Tuning an antibody Fv against a TPR-containing zinc protease

The target, a Zn-dependent protease with TPR repeats from Enterobacteriaceae, possibly just one domain: MGSNNYDLARKTLQPLLSADPQNAWYLDLATDIDLGQKKTADAINRLKNAREIRTNPVLQLNLANAYLQGGQAAEAAQILNRYTFSYKDDSNGWDSAGAG

The starting Fv: VH: QVQLVQSGAEVKKPGASVKVSCKASGYAFTFYDISWVRQAPGQGIEWMGWIDPGNGDTNYAQKVQGRVTMTTDRSTSTAYMDLRSLRSDDTAVYYCARSKPAFGSGSPFSGSMDVWGQGTTVTVSS VL: DVVMTQSPLSLPVTLGQPASISCRSSQSLLAILELLGINWFQQRPGQSPRRLIYKLFLRDSGVPDRFSGSGSGTDFTLKISRVEAEDVGFYYCMQSFQEVYTFGGGTKVEIK

Predicted starting complex, target first:
Amino acid sequence: MGSNNYDLARKTLQPLLSADPQNAWYLDLATDIDLGQKKTADAINRLKNAREIRTNPVLQLNLANAYLQGGQAAEAAQILNRYTFSYKDDSNGWDSAGAG
Amino acid sequence: QVQLVQSGAEVKKPGASVKVSCKASGYAFTFYDISWVRQAPGQGIEWMGWIDPGNGDTNYAQKVQGRVTMTTDRSTSTAYMDLRSLRSDDTAVYYCARSKPAFGSGSPFSGSMDVWGQGTTVTVSS
Amino acid sequence: DVVMTQSPLSLPVTLGQPASISCRSSQSLLAILELLGINWFQQRPGQSPRRLIYKLFLRDSGVPDRFSGSGSGTDFTLKISRVEAEDVGFYYCMQSFQEVYTFGGGTKVEIK
């Protein structure tokens, strides 16, 4: 039974997140807890509404991972393609001269 | 599946250099830092540094500062650790490990090292 | 640098009994964000280390629920509620709160 550690983590997080609901570090922890407890929809909803979601790559990665866990591969791919234009192979296109 | 595969064992003489590779697959290479650690025979784990493949930023442990260079080749999703001026006490198993990138430098969440390579034995002997 | 000191260095245990490994930091980690930098790793004989616990108390995927992490201030603990034969090996705490990461010296768990 792994839920006791997650319940304690959530109880510890609750006052922090209430005091600073847009803190990216607290949102990252909340995502780990939600996904560990299979609360995938809660993780997706929280991340989609985060103030920094469009500009913070770690929150974007968390959202992509949450989509994958929830079986929403197309939404996950849309996020990942945004960050890794030529991602699908080891030749990573971030370094390319823009040709992709 | 997320995987880190390291280059093979090396035997070196004192004063030489070694370059260990760590090829990543199964994830977005530029989103995660790569940390390097080593473990001398019968000893614990010593952190050597990390590199951010997205921008090339590095942070080296003080004990190896000046002798180590960490690089990446994003086109092959490979991280490298180059250790120069080898001494016998550099004999160890060297590991690469993946970390989640921080929200900016110095985040306490960075460097959690969730996936590890298989290790590369480097032996330095005369 | 924050020094992490583990005890005991060697921990002989009986199968099915609990085990407890302590890790102490040289600096007090009082803020929750500092505590979230505490991690635990297992290294079975002949294998690479694997992460067991991250962010002080979160189990990694595939880690049995007999493993738990806790702590505050300078004192951190990894517990194994019922030791199994596959739990033999070395255990390391690690802090990633600071820019320089540091590991504890390790604890060898062995069956007596």

The target site is mostly helical, mixing nonpolar residues such as W25, L29 and L61 with acidic D28 and D32. All structures and binding effects here are computed, and none is measured. Numbering runs sequentially along each chain, and binder residues are marked VH or VL. Each candidate modifies the baseline, the best design so far.

Q: Is binding predicted to survive VH N55→S and VH F103→P intact?

A: Yes, and it improves greatly. The starting Fv has no reliable pose, but now VH P103, in CDR-H3, rests against target A24, W25, D28 and V58, its backbone hydrogen-bonding to target N56. VH S55, in CDR-H2, makes no lasting contact. Proline's compact ring may brace the loop, though neither change is tested alone. Both enter the baseline.

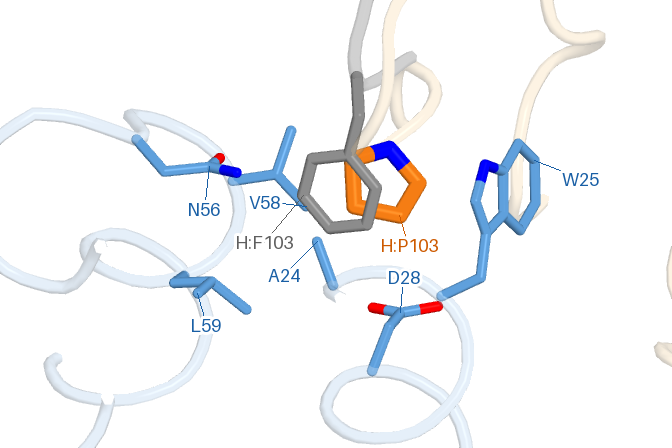
VH F103→P near target A24, W25, D28, N56 and V58, with the old side chain gray, the new one orange and target residues blue. Each close-up shows one of several predicted models, with close polar atoms joined by dashes; some don't hold up in repeat predictions, and the text doesn't count them.

Q: Are VH F109→Y and VL L36→K likely to harm binding?

A: Yes, likely very harmful. In CDR-L1, VL L36 lies against target L29, whereas the lysine meets target W25 and the pose shifts. VH 109, in CDR-H3, loses its faint touch on target W25. A charge probably suits this nonpolar patch poorly.

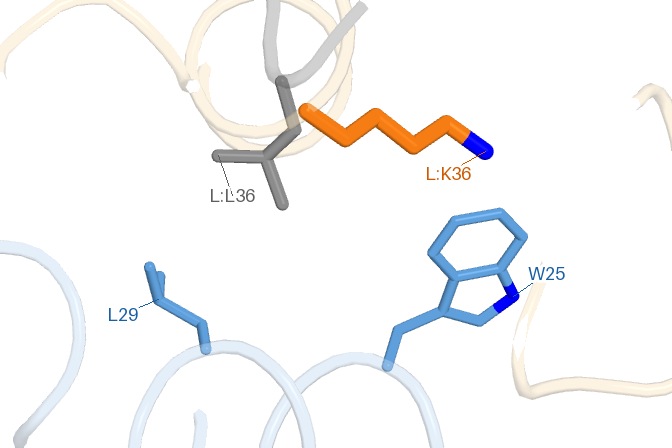
VL L36→K beside target W25 and L29.

Q: After VH S105→G and VL L36→K, how well does the Fv bind?

A: Probably far less well. VH 105, in CDR-H3, has no stable contact either way. The lysine again trades target L29 for W25, while VH S107 and VL L33 come off that tryptophan. The repeat points to losing the leucine, without isolating it.

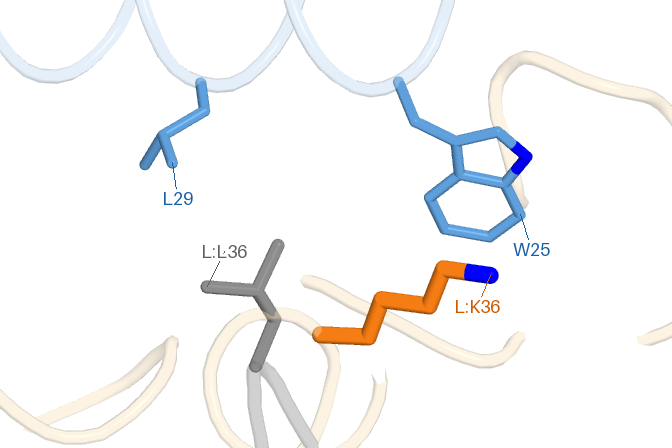
VL L36→K with target W25 and L29.

Q: How does a candidate with VL L33→Q and VL F57→K compare with the baseline?

A: It probably underperforms badly. VL 33, in CDR-L1, still meets target W25, now with a polar side chain. VL 57, in CDR-L2, keeps its backbone hydrogen bond to target N5 but stops covering A9 and T12. Both changes plausibly sacrifice hydrophobic packing.

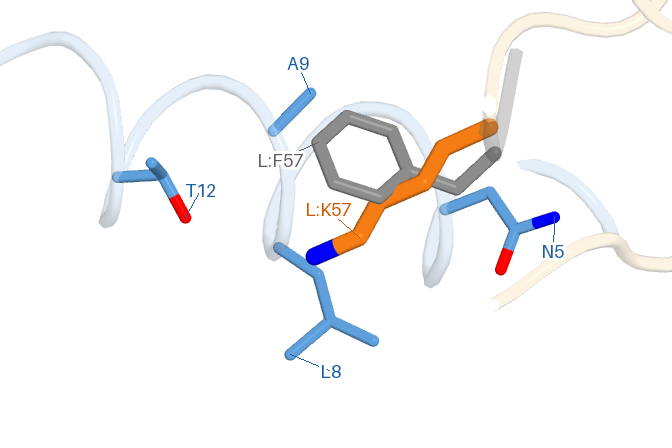
VL F57→K near target N5, L8, A9 and T12.

Q: Is binding expected to withstand VH S110→I and VL Y54→F?

A: No, it weakens sharply. VH 110, in CDR-H3, stays against target W25, and framework position VL 54 against target D32, but the pose shifts and VL D65 leaves target M1 and G2. Each change removes a hydroxyl near an acidic patch, a possible cost these contacts do not establish.

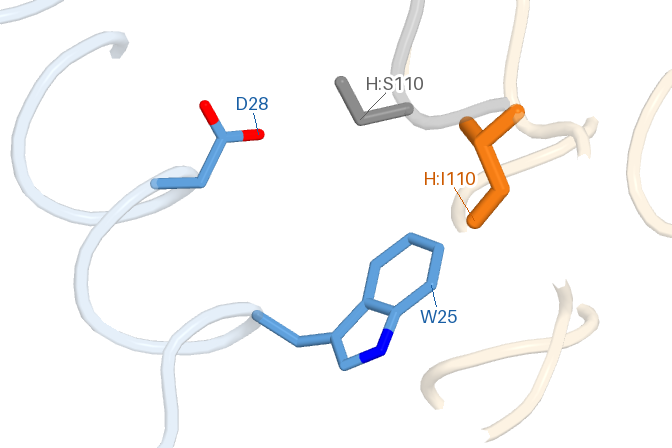
VH S110→I beside target W25 and D28.

Q: Would VH F29→W and VH F31→D be likely to hurt binding?

A: Yes, likely severely, and no reliable pose remains. In the baseline's CDR-H1, VH F31 nestles among target P57, L61, L80 and Y83, a greasy surface ill suited to aspartate. VH F29 has no steady target contact, but enlarging it could distort the loop.

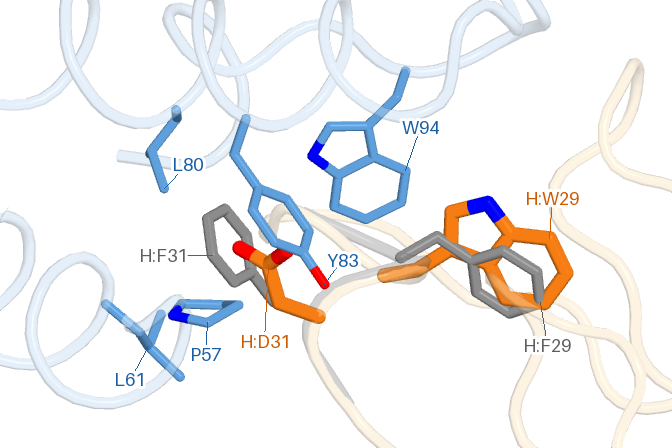
VH F31→D and F29→W overlaid on the earlier pose, near target P57, L61, L80, Y83 and W94.

Q: With VH F31→Y and VH F109→Y, how well does the Fv bind?

A: Probably less well. VH Y31 keeps the phenylalanine's partners, and VH Y109 settles more fully against target W25, while VL D65 loses target M1 and G2. The contacts at the changed positions do not explain the decline.

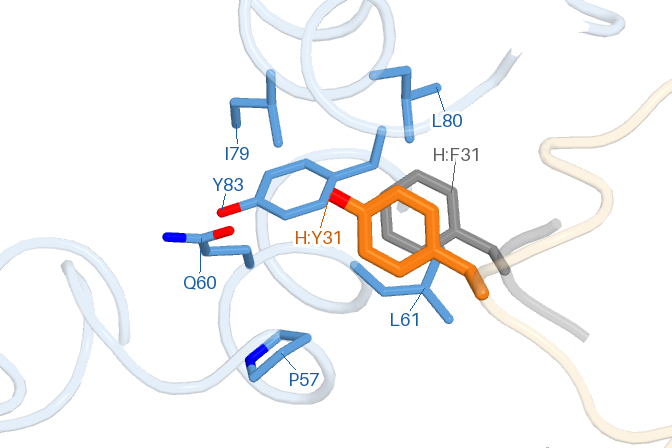
VH F31→Y among target P57, L61, L80 and Y83.

Q: How do VH F29→S and VH Y32→P measure up against the baseline?

A: They probably fall far short, leaving no dependable pose. VH Y32 lies on target L61 in the baseline. Proline removes that aromatic surface and constrains the backbone, while serine at VH 29 may deprive CDR-H1 of internal support.

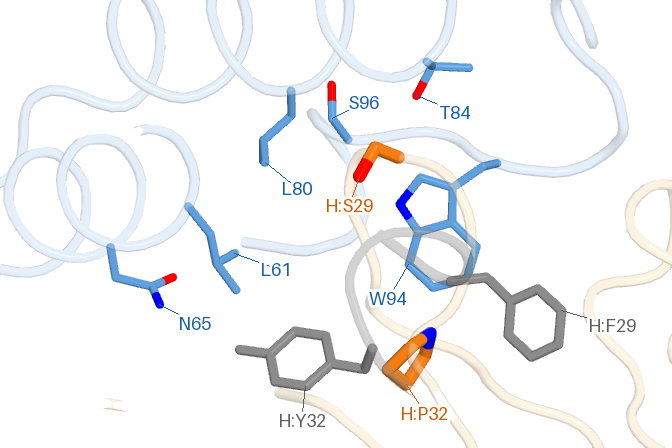
VH F29→S and Y32→P overlaid on the earlier pose, near target L61, N65 and L80.

Q: Does predicted binding come through VH G54→N and VH P103→A intact?

A: No, it weakens greatly. VH 54, in CDR-H2, goes from no steady contact to grazing target Y87. VH A103 retains the proline's partners, yet the pose shifts. Lost loop rigidity could matter, but the contacts give no clear cause.

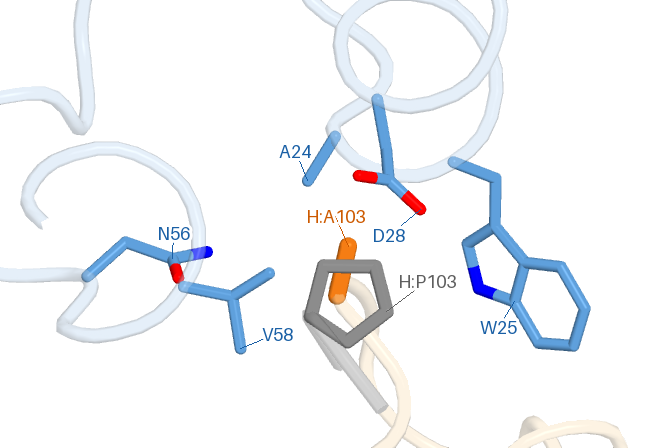
VH P103→A near target A24, W25, D28, N56 and V58.

Q: Are VH P103→F and VH F109→L likely to be harmful?

A: Yes, likely very harmful, with no trustworthy pose. VH F109 only brushes target W25 in the baseline, so suspicion falls on replacing the well-seated proline. The starting Fv, also lacking a pose, has the same phenylalanine at VH 103.

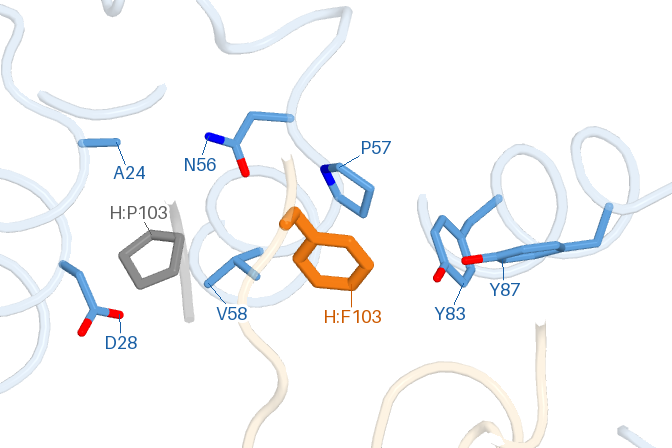
VH P103→F overlaid on the earlier pose, near target A24, D28, N56 and V58.

Q: After VH P103→L and VL F57→K, how well does the candidate bind?

A: Probably much less well, and its pose is unresolved. Leucine is nonpolar but lacks proline's backbone constraint, and lysine removes the ring covering target A9 and T12. Either could be responsible.

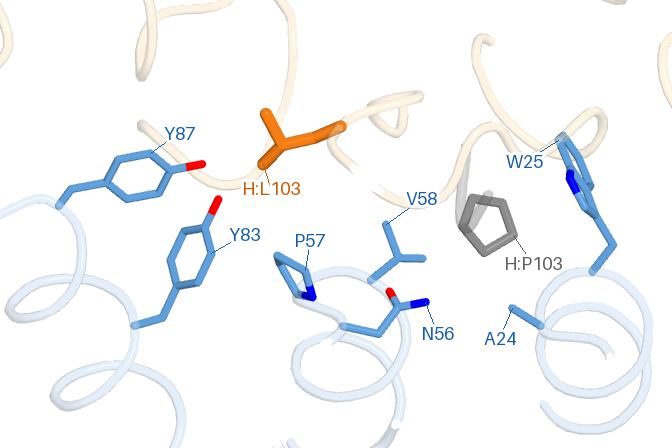
VH P103→L overlaid on the earlier pose, near target A24, W25, N56 and V58.

Q: Where do VH G54→N and VL F57→W leave the Fv relative to the baseline?

A: It probably outperforms the baseline. VL W57 keeps the backbone bond to target N5 and the packing on A9 and T12, and now also presses on N5 and L8. The broader ring plausibly covers this helix better, even as VL D65 loses target M1 and G2. VH 54 has no steady contact before or after, though an indirect contribution is possible. Both changes join the baseline.

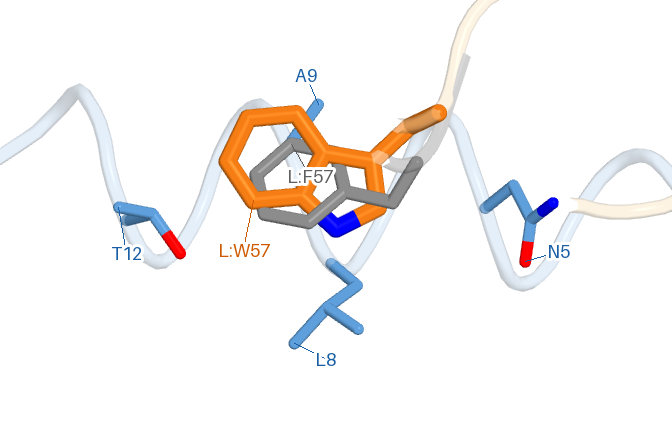
VL F57→W beside target N5, L8, A9 and T12.

Q: Is binding predicted to survive VH P103→A and VL W57→K?

A: No, it weakens drastically, and the Fv docks differently. VH 103 leaves the patch around target W25 for target L35 and a backbone bond to Q69. VL 57 abandons the helix at target N5 for Y83. Both changes probably weaken anchors of the baseline pose.

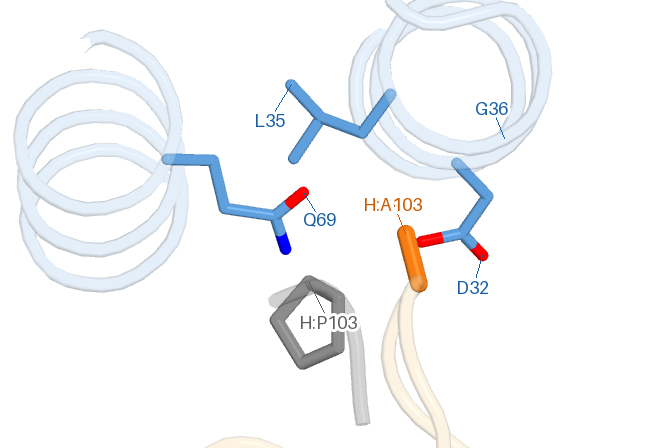
VH P103→A, with the old binder overlaid on the new pose, near target D32, L35, G36 and Q69.

Q: Are VH G104→A and VL R59→L likely to damage binding?

A: No, likely neutral. In CDR-H3, VH 104 and VH S105 lose their backbone bonds to target W25, which the alanine merely skims. In CDR-L2, VL R59's hydrogen bond to the target G2 backbone gives way to one from the leucine's backbone to target Y6. Gains and losses may cancel in the shifted pose. Neither change is kept.

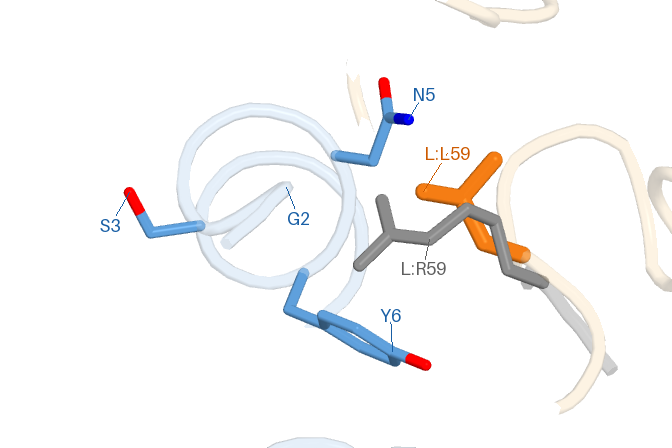
VL R59→L near target G2, S3, N5 and Y6.

Q: With VL K55→E and VL L58→F, how well does the Fv bind?

A: Probably far less well, with no reliable pose. In the baseline's CDR-L2, VL K55 forms salt bridges with target D28 and D32, which should repel glutamate. VL L58 fits against target Y6 and D32, where phenylalanine may be too bulky.

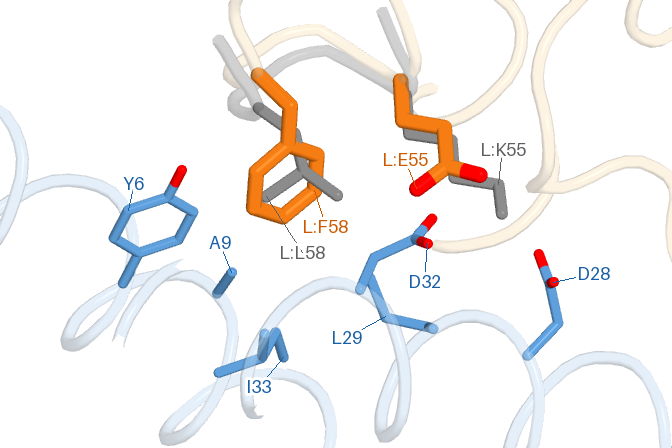
VL L58→F and K55→E near target Y6, D28, L29 and D32.

Q: How does a candidate with VH Y27→I and VH P103→A compare with the baseline?

A: It probably underperforms. VH 27, in CDR-H1, gains contact with target L80, and VH A103 keeps the proline's partners. However, the pose shifts, and hydrogen bonds from VH S105 to target W25 and VH S110 to target D28 disappear. This fits the idea that proline positions the rest of CDR-H3.

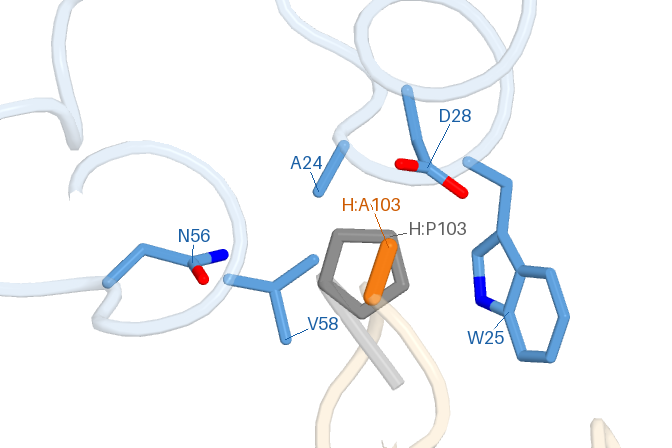
VH P103→A with target A24, W25, D28, N56 and V58.

The best design carries VH G54→N, N55→S and F103→P with VL F57→W. It is predicted to bind far better than the start, through a confidently modelled interface.

Its sequence: VH: QVQLVQSGAEVKKPGASVKVSCKASGYAFTFYDISWVRQAPGQGIEWMGWIDPNSGDTNYAQKVQGRVTMTTDRSTSTAYMDLRSLRSDDTAVYYCARSKPAPGSGSPFSGSMDVWGQGTTVTVSS VL: DVVMTQSPLSLPVTLGQPASISCRSSQSLLAILELLGINWFQQRPGQSPRRLIYKLWLRDSGVPDRFSGSGSGTDFTLKISRVEAEDVGFYYCMQSFQEVYTFGGGTKVEIK

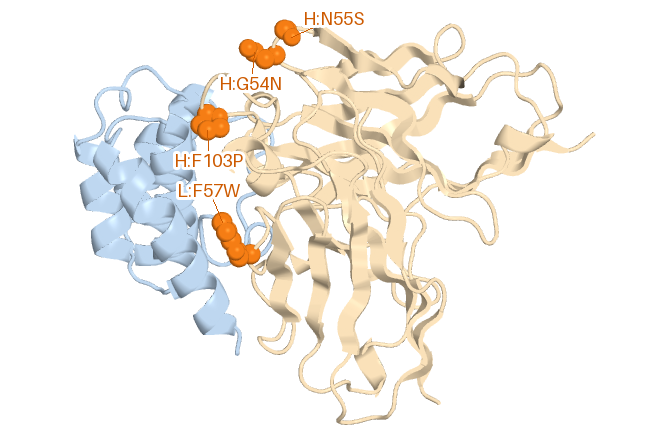
The final complex, with the target pale blue, the binder pale orange and side chains that differ from the start as orange spheres.

Since changes come in pairs, each position's preference is an inference. The predictions favor proline at VH 103, with CDR-H3 lying against target W25, and a broad aromatic at VL 57 over target N5, L8, A9 and T12. They favor keeping VH F31 and Y32 around target L61, and VL L33 and L36 on target W25 and L29. The acidic patch appears to want positive and polar partners: VL K55 pairs with target D28 and D32, while VH K100 and S110 bond to D28. The predictions disfavor replacing the proline, putting charges on the nonpolar patches, and facing the target's aspartates with another acid.